Minibinder variants against a bacterial phasin family protein

Target, a phasin family protein from Bacteria: MVKFDEFFKELGKELVEFAEYSWRKYRDAAIKDGKVFLEKNKADLERWIKLLASGALTQDDFEWLIAGKKDLAEMYALKQAGLTKVALDRFINGLIDTIVATAFKSLKI

Starting binder: MSEEEEKLLKEGLELIVKALEKAGVKDLEIEPIEKNGRIHIRITGKYKGKKVVLEAPIEIAIEIAKMRSDEELFITEETLIEFLMNRLKVIN

In silico complex, binder last:
Amino acid sequence: MVKFDEFFKELGKELVEFAEYSWRKYRDAAIKDGKVFLEKNKADLERWIKLLASGALTQDDFEWLIAGKKDLAEMYALKQAGLTKVALDRFINGLIDTIVATAFKSLKI
Amino acid sequence: MSEEEEKLLKEGLELIVKALEKAGVKDLEIEPIEKNGRIHIRITGKYKGKKVVLEAPIEIAIEIAKMRSDEELFITEETLIEFLMNRLKVIN
Repeated sequence: MVKFDEFFKELGKELVEFAEYSWRKYRDAAIKDGKVFLEKNKADLERWIKLLASGALTQDDFEWLIAGKKDLAEMYALKQAGLTKVALDRFINGLIDTIVATAFKSLKI
Repeated sequence: MSEEEEKLLKEGLELIVKALEKAGVKDLEIEPIEKNGRIHIRITGKYKGKKVVLEAPIEIAIEIAKMRSDEELFITEETLIEFLMNRLKVIN
């Protein structure tokens, strides 16, 4: 996939929209924790979206790999903002969904 | 496939087998299969008296190994067990 930089830029925009619409009370913390996750996992995301694009991975495989990242437990700004464990789990699932949806949108081109 | 990818595949399969054994899946057997022109891993075993199967592209095993060998990018055994068990299918 030649367009990873465009995908990653779009993913940053989708993260901001996700935080704004679903996590407004915690918007700044959600964006901060989300961006940290994306940057820490940028190399893996690039490899995995290329494998998804080639057909080597299904969408479920791609989601599975992302959900296994230990960095999902390191949502420090949201924890410091006082989110409960249940709320953090919902944010994490929403972040995974945002990444997967953005990847699917990008691959339709 | 490169020598490094073969090493990673072996390591990933060992991690998968170890996780499945810890979860209580016994009598594990692994074989390569071909799906849609791509190589997949088919793992069979027994779980709670039932025959079970897991099928995944070899790339999954390779990526699991990469995550476990990278000190900053690693999957826990507990997380791996959960995802593998959710992917098992009962066959009969």

Structures and binding outcomes alike were predicted in silico by modelling the interface, not measured.

Round 1 made three replacements in the binder, Leu73→Trp, Phe74→Asn and Arg87→Trp, and predicted affinity was lower than for the start. In a binder loop, Leu73 had rested against target Lys69, while Phe74 grazed target Gly68 and Lys70. Arg87, on helix 3, had formed a salt bridge with target Asp61 and leaned on target Trp64. The variant could not be placed reliably, so its contacts were unknown.

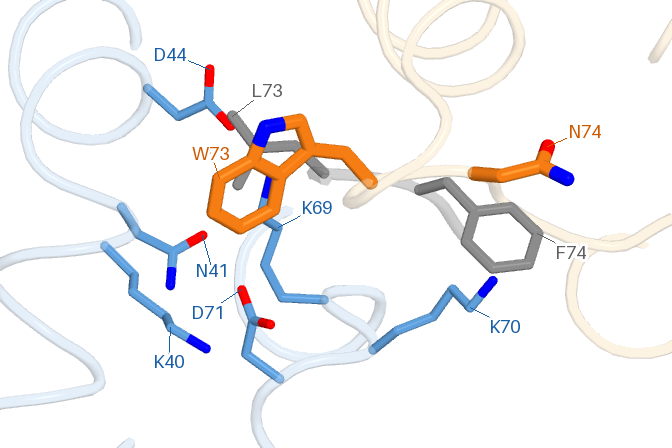
Leu73→Trp and Phe74→Asn near target Lys40, Lys69 and Lys70, with old side chains gray, new ones orange and target residues blue. Here and below, any dashes link polar atoms that lie close in one sampled model; a bond that most other predictions lack is treated as absent in the text.

Round 2 combined Glu71→Leu, Thr79→Asp and Arg87→Met, and underperformed the start in silico. The binder's loop residue Glu71 had no stable partner, and Thr79 on helix 3 only brushed target Gly68. No dependable complex emerged, but neutral methionine could not have kept the salt bridge to target Asp61.

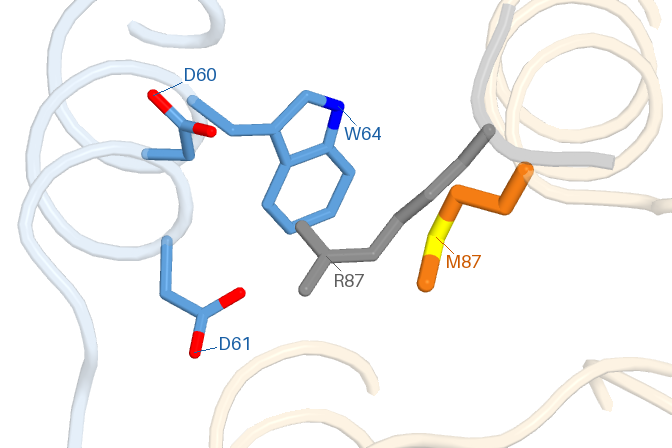
Arg87→Met beside target Asp60, Asp61 and Trp64.

Round 3 tested Arg87→Tyr alone, which was predicted to diminish binding. The variant's position was uncertain, but the result suggested that an aromatic ring was a poor substitute for arginine, which could both lie against target Trp64 and offer target Asp61 a positive charge.

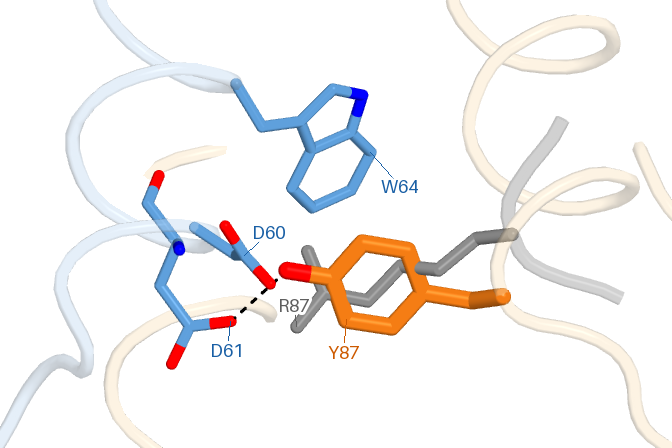
Arg87→Tyr with target Asp60, Asp61 and Trp64.

Round 4 paired Pro57→Arg with Arg87→Ile, and predicted affinity fell. Binder Pro57, on strand 3, had sat against target Asp61. An arginine there apparently did not make up for the one removed, although without a trustworthy pose this remained an inference.

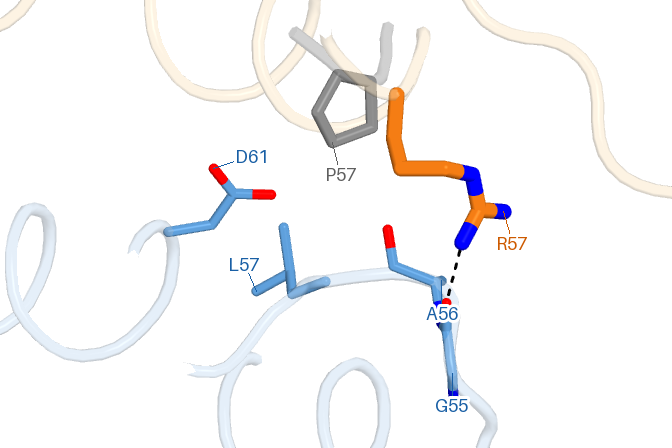
Pro57→Arg near target Gly55, Ala56, Leu57 and Asp61.

In round 5, Arg38→Asn with Met67→Glu underperformed the incumbent in silico. From strand 2, binder Arg38 had hydrogen bonded to the target backbone at Ser54 and Gly55, while Met67 on helix 2 lay against target Trp48. Asparagine may have lacked the reach, and glutamate put a charge where a nonpolar chain had met the ring. No reliable geometry was available to check either idea.

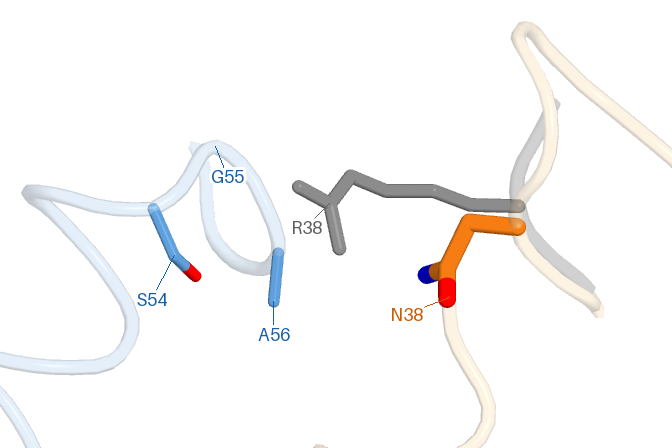
Arg38→Asn, overlaid on the incumbent's pose, with target Ser54, Gly55 and Ala56.

Round 6 made the single replacement Glu63→Asp, and predicted affinity was lower. Binder Glu63, on helix 2, had made a salt bridge to target Arg47 and a hydrogen bond to target Trp48. The variant had no well-defined placement. Since aspartate keeps the charge but is a methylene shorter, reach probably mattered.

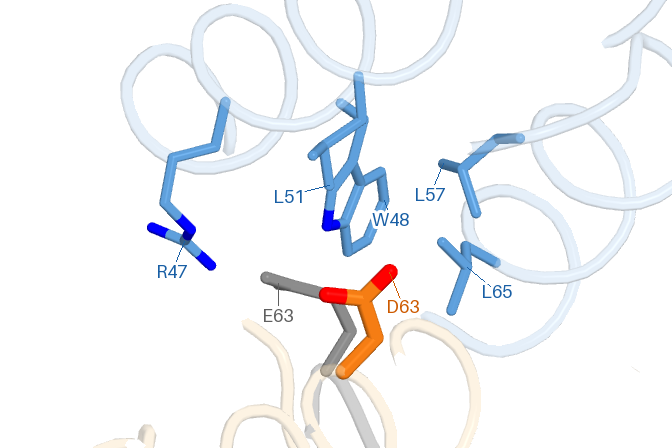
Glu63→Asp, superposed on the incumbent's pose, near target Arg47, Trp48 and Leu65.

Round 7 introduced Pro57→Tyr and Ile60→Asn, together predicted to diminish binding. Ile60, on binder helix 2, had nestled among target Leu57, Asp61, Trp64 and Leu65. A polar amide would plausibly suit that largely hydrophobic patch poorly, but the pose was unresolved and the bulky tyrosine could also have contributed.

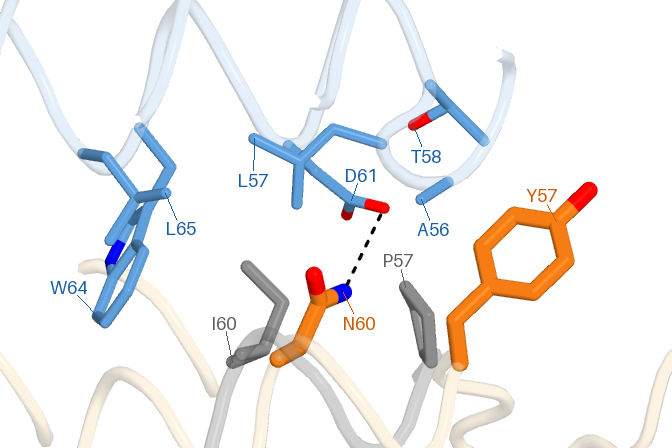
Ile60→Asn and Pro57→Tyr with target Leu57, Asp61, Trp64 and Leu65.

Round 8, with Glu63→Val and Arg87→Ile, gave lower predicted affinity. These branched nonpolar side chains could not replace the salt bridges to target Arg47 and Asp61. That was a likely cause, though no credible arrangement of the complex was obtained.

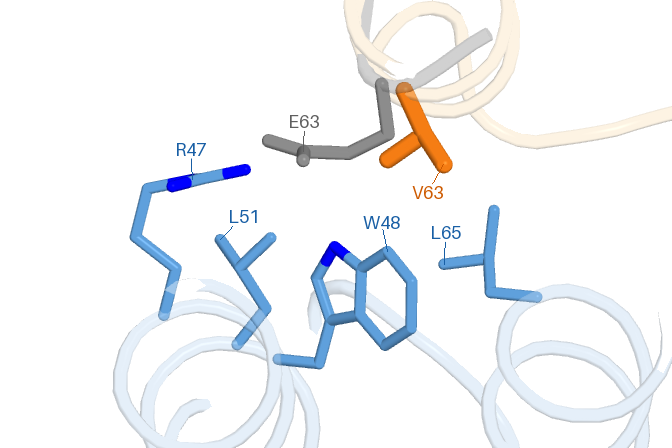
Glu63→Val, laid over the incumbent's pose, near target Arg47, Trp48 and Leu51.

Round 9 brought together Glu59→Arg, Glu63→Asp and Leu73→Ala, and underperformed in silico. Binder Glu59, on helix 2, had touched target Leu51 and Ala56, and alanine shortened the side chain that had met target Lys69. The new contacts could not be established, but Glu63→Asp had already been unfavorable alone. The start remained the incumbent.

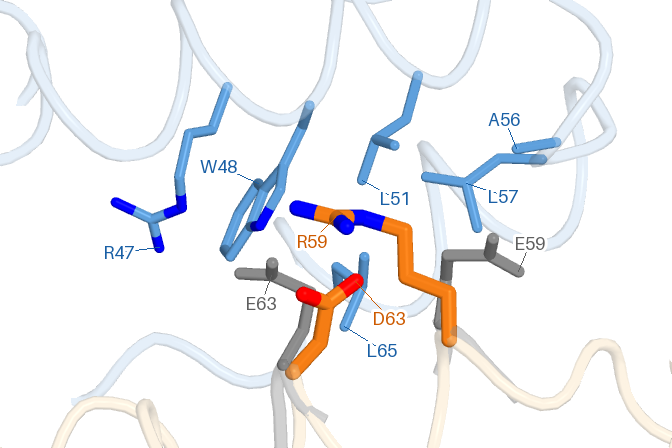
Glu63→Asp and Glu59→Arg, overlaid on the incumbent's pose, with target Arg47, Trp48, Leu51 and Ala56.

Round 10 paired Arg38→Lys with Ile75→Ala, and predicted affinity was much higher. Lys38 stayed against target Gly55 and Ala56 but lacked arginine's hydrogen bonds to the backbone. In the binder loop, Ala75 gave up isoleucine's contact with target Gly68. Elsewhere the binder's own Ala56 met target Trp64, while binder Ile60 and Glu63 lost touch with target Asp61 and Leu65, respectively. These changes, mostly losses, did not explain the gain. Both replacements were carried forward.

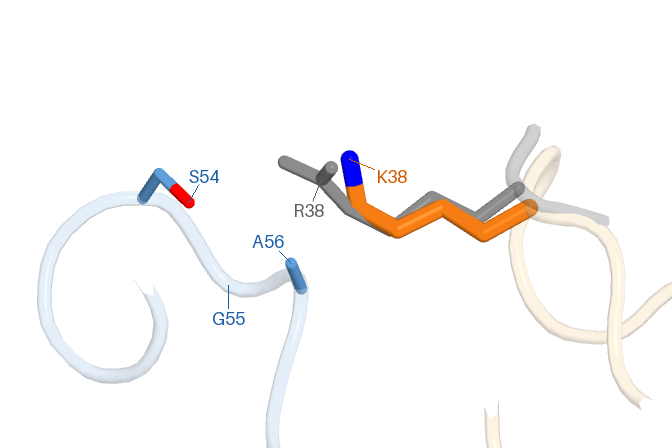
Arg38→Lys beside target Ser54, Gly55 and Ala56.

Round 11 added Lys66→Gln, Phe74→Asp and Arg87→Tyr, and greatly underperformed the new incumbent in silico. Binder Lys66, on helix 2, had been close to the similarly charged target Arg47, so glutamine might have eased a repulsion. Any such relief was presumably outweighed by losing the salt bridge to target Asp61, by the new charge in the binder loop, or by both. The variant's placement was too uncertain to tell.

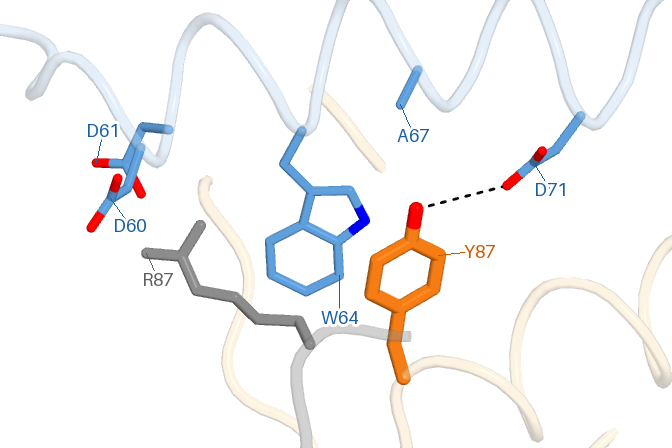
Arg87→Tyr among target Asp61, Trp64, Ala67 and Asp71.

In round 12, Ile60→Val, Phe74→Pro and Leu84→Ala were predicted to diminish binding sharply. Binder Ile60 had contacted target Leu57, Trp64 and Leu65, whereas Phe74 only skimmed target Gly68, and Leu84 on helix 3 scarcely reached target Trp64. Trimming two aliphatic side chains may have left that tryptophan poorly covered, but there was no reliable pose and no replacement was isolated.

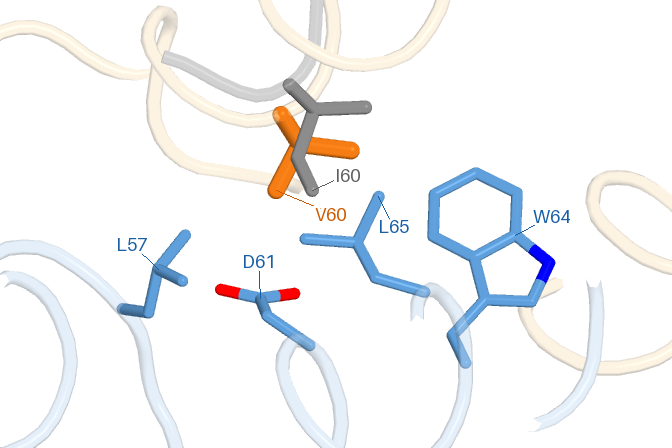
Ile60→Val with target Leu57, Asp61, Trp64 and Leu65.

Round 13 tested Phe83→Leu alone, which was predicted to boost binding greatly. On binder helix 3, Phe83 had pressed against target Trp64, Leu65 and Gly68. Leucine kept the backbone hydrogen bond to Trp64 and lay against that residue and target Ala67. Binder Ile64 now met target Trp64 in place of binder Ala56. Binder Ile60 traded target Leu57 for Asp61, and Glu63 regained target Leu65. The smaller, nonaromatic side chain may have let helices 2 and 3 settle better around the tryptophan. This variant became the incumbent.

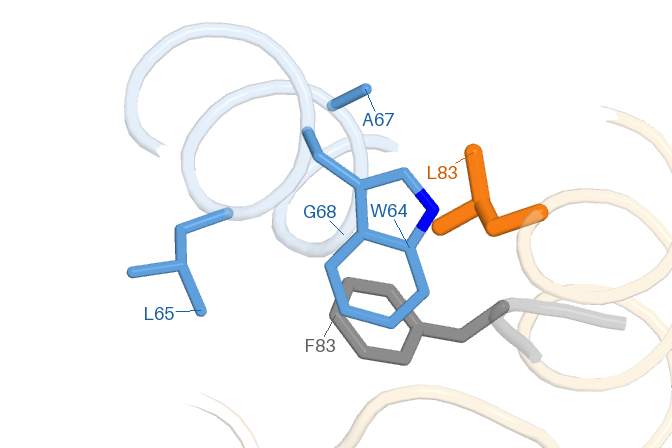
Phe83→Leu beside target Trp64, Leu65, Ala67 and Gly68.

Round 14 combined Leu73→Asn with Leu83→Ile, and predicted affinity was lower. Binder Leu73, by then resting on target Lys40 and Leu72, gave way to an asparagine that hydrogen bonded to target Lys69. Ile83 retained the interactions with target Trp64 but lost target Ala67. Reduced packing at either site could have been responsible.

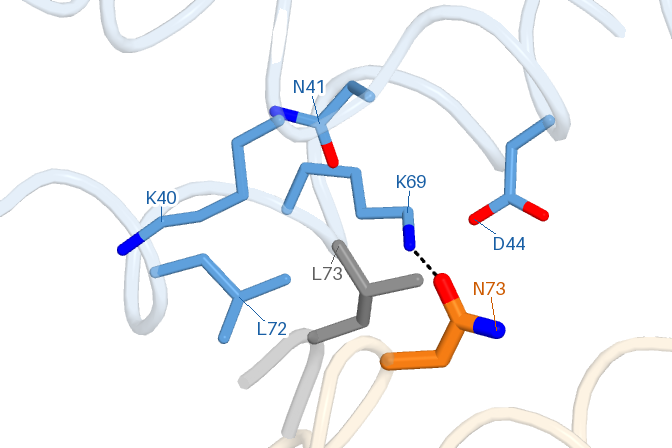
Leu73→Asn near target Lys40, Lys69 and Leu72.

Round 15 applied Arg87→Tyr to the incumbent, and the variant underperformed in silico. Tyrosine still lay on target Trp64, but the salt bridge to target Asp61 became a hydrogen bond. Binder Ile60 recovered target Leu57, while target Lys70 lost its contact with binder Thr79 and its salt bridge with binder Glu82. As in round 3, a positive charge at position 87 appeared preferable.

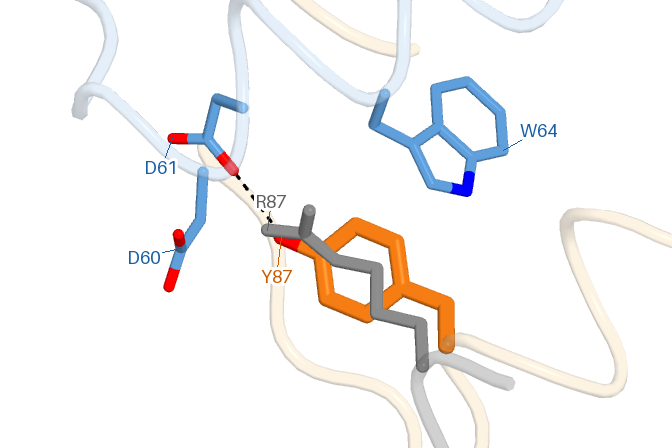
Arg87→Tyr next to target Asp60, Asp61 and Trp64.

Round 16 made Lys38→Arg, Phe74→Pro and Ala75→Ile, and outperformed the incumbent in silico. Where lysine had touched only target Ala56, Arg38 also met target Gly55 and restored the hydrogen bonds to the backbone of Ser54 and Gly55. Binder Pro74 and Ile75 remained marginal, their glancing contacts shifting from target Asp71 toward Leu72. Binder Glu59 and Lys66 gained packing against target Ala56 and Arg47, respectively. On the other hand, binder Thr76 lost its hydrogen bonds to target Asp71, Glu63 left target Leu65, and binder Asp70 approached the like charge of target Asp44. The restored bonds or a stiffer loop may have helped, but the effects were not separated. All three replacements were kept.

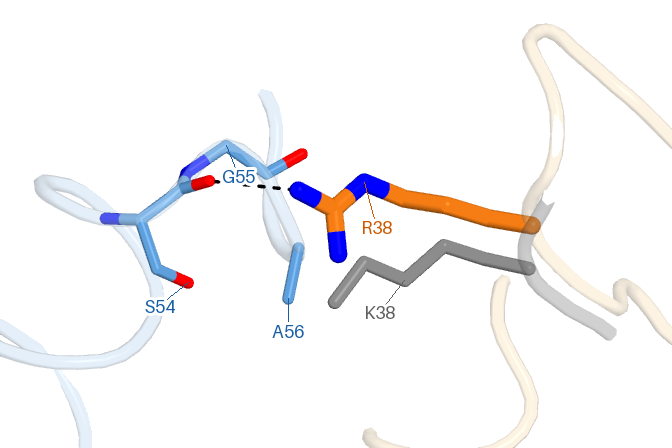
Lys38→Arg with target Ser54, Gly55 and Ala56.

The round 16 variant was the best overall: MSEEEEKLLKEGLELIVKALEKAGVKDLEIEPIEKNGRIHIRITGKYKGKKVVLEAPIEIAIEIAKMRSDEELPITEETLIELLMNRLKVIN

Its predicted affinity was far higher than the start's, and its interface was modelled with confidence. Because both round 10 replacements had been reversed, it differed from the start only by Phe74→Pro and Phe83→Leu. Only the latter had been tested alone.

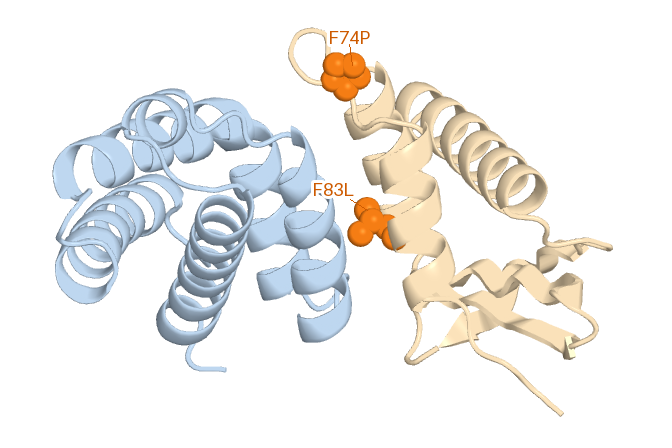
The whole final complex, with the target pale blue, the binder pale orange and side chains differing from the start as orange spheres.

Overall, the predictions favored a binder that surrounded target Trp64 with aliphatic side chains at Ile60, Ile64, Leu83 and Leu84, with leucine strongly preferred to phenylalanine at 83. They also favored long charged side chains flanking that patch: binder Arg87 for target Asp61, and binder Glu63 for target Arg47 and Trp48. In support, binder Met67 covered target Trp48, Thr79 hydrogen bonded to target Asp71, and Arg38 reached the target backbone, although lysine also served at 38. The clearest things to avoid were shortening Glu63 and replacing Arg87, as every variant that did either had lower predicted affinity. A smaller or polar residue at binder position 60 also looked unfavorable, though that evidence came only from combined replacements.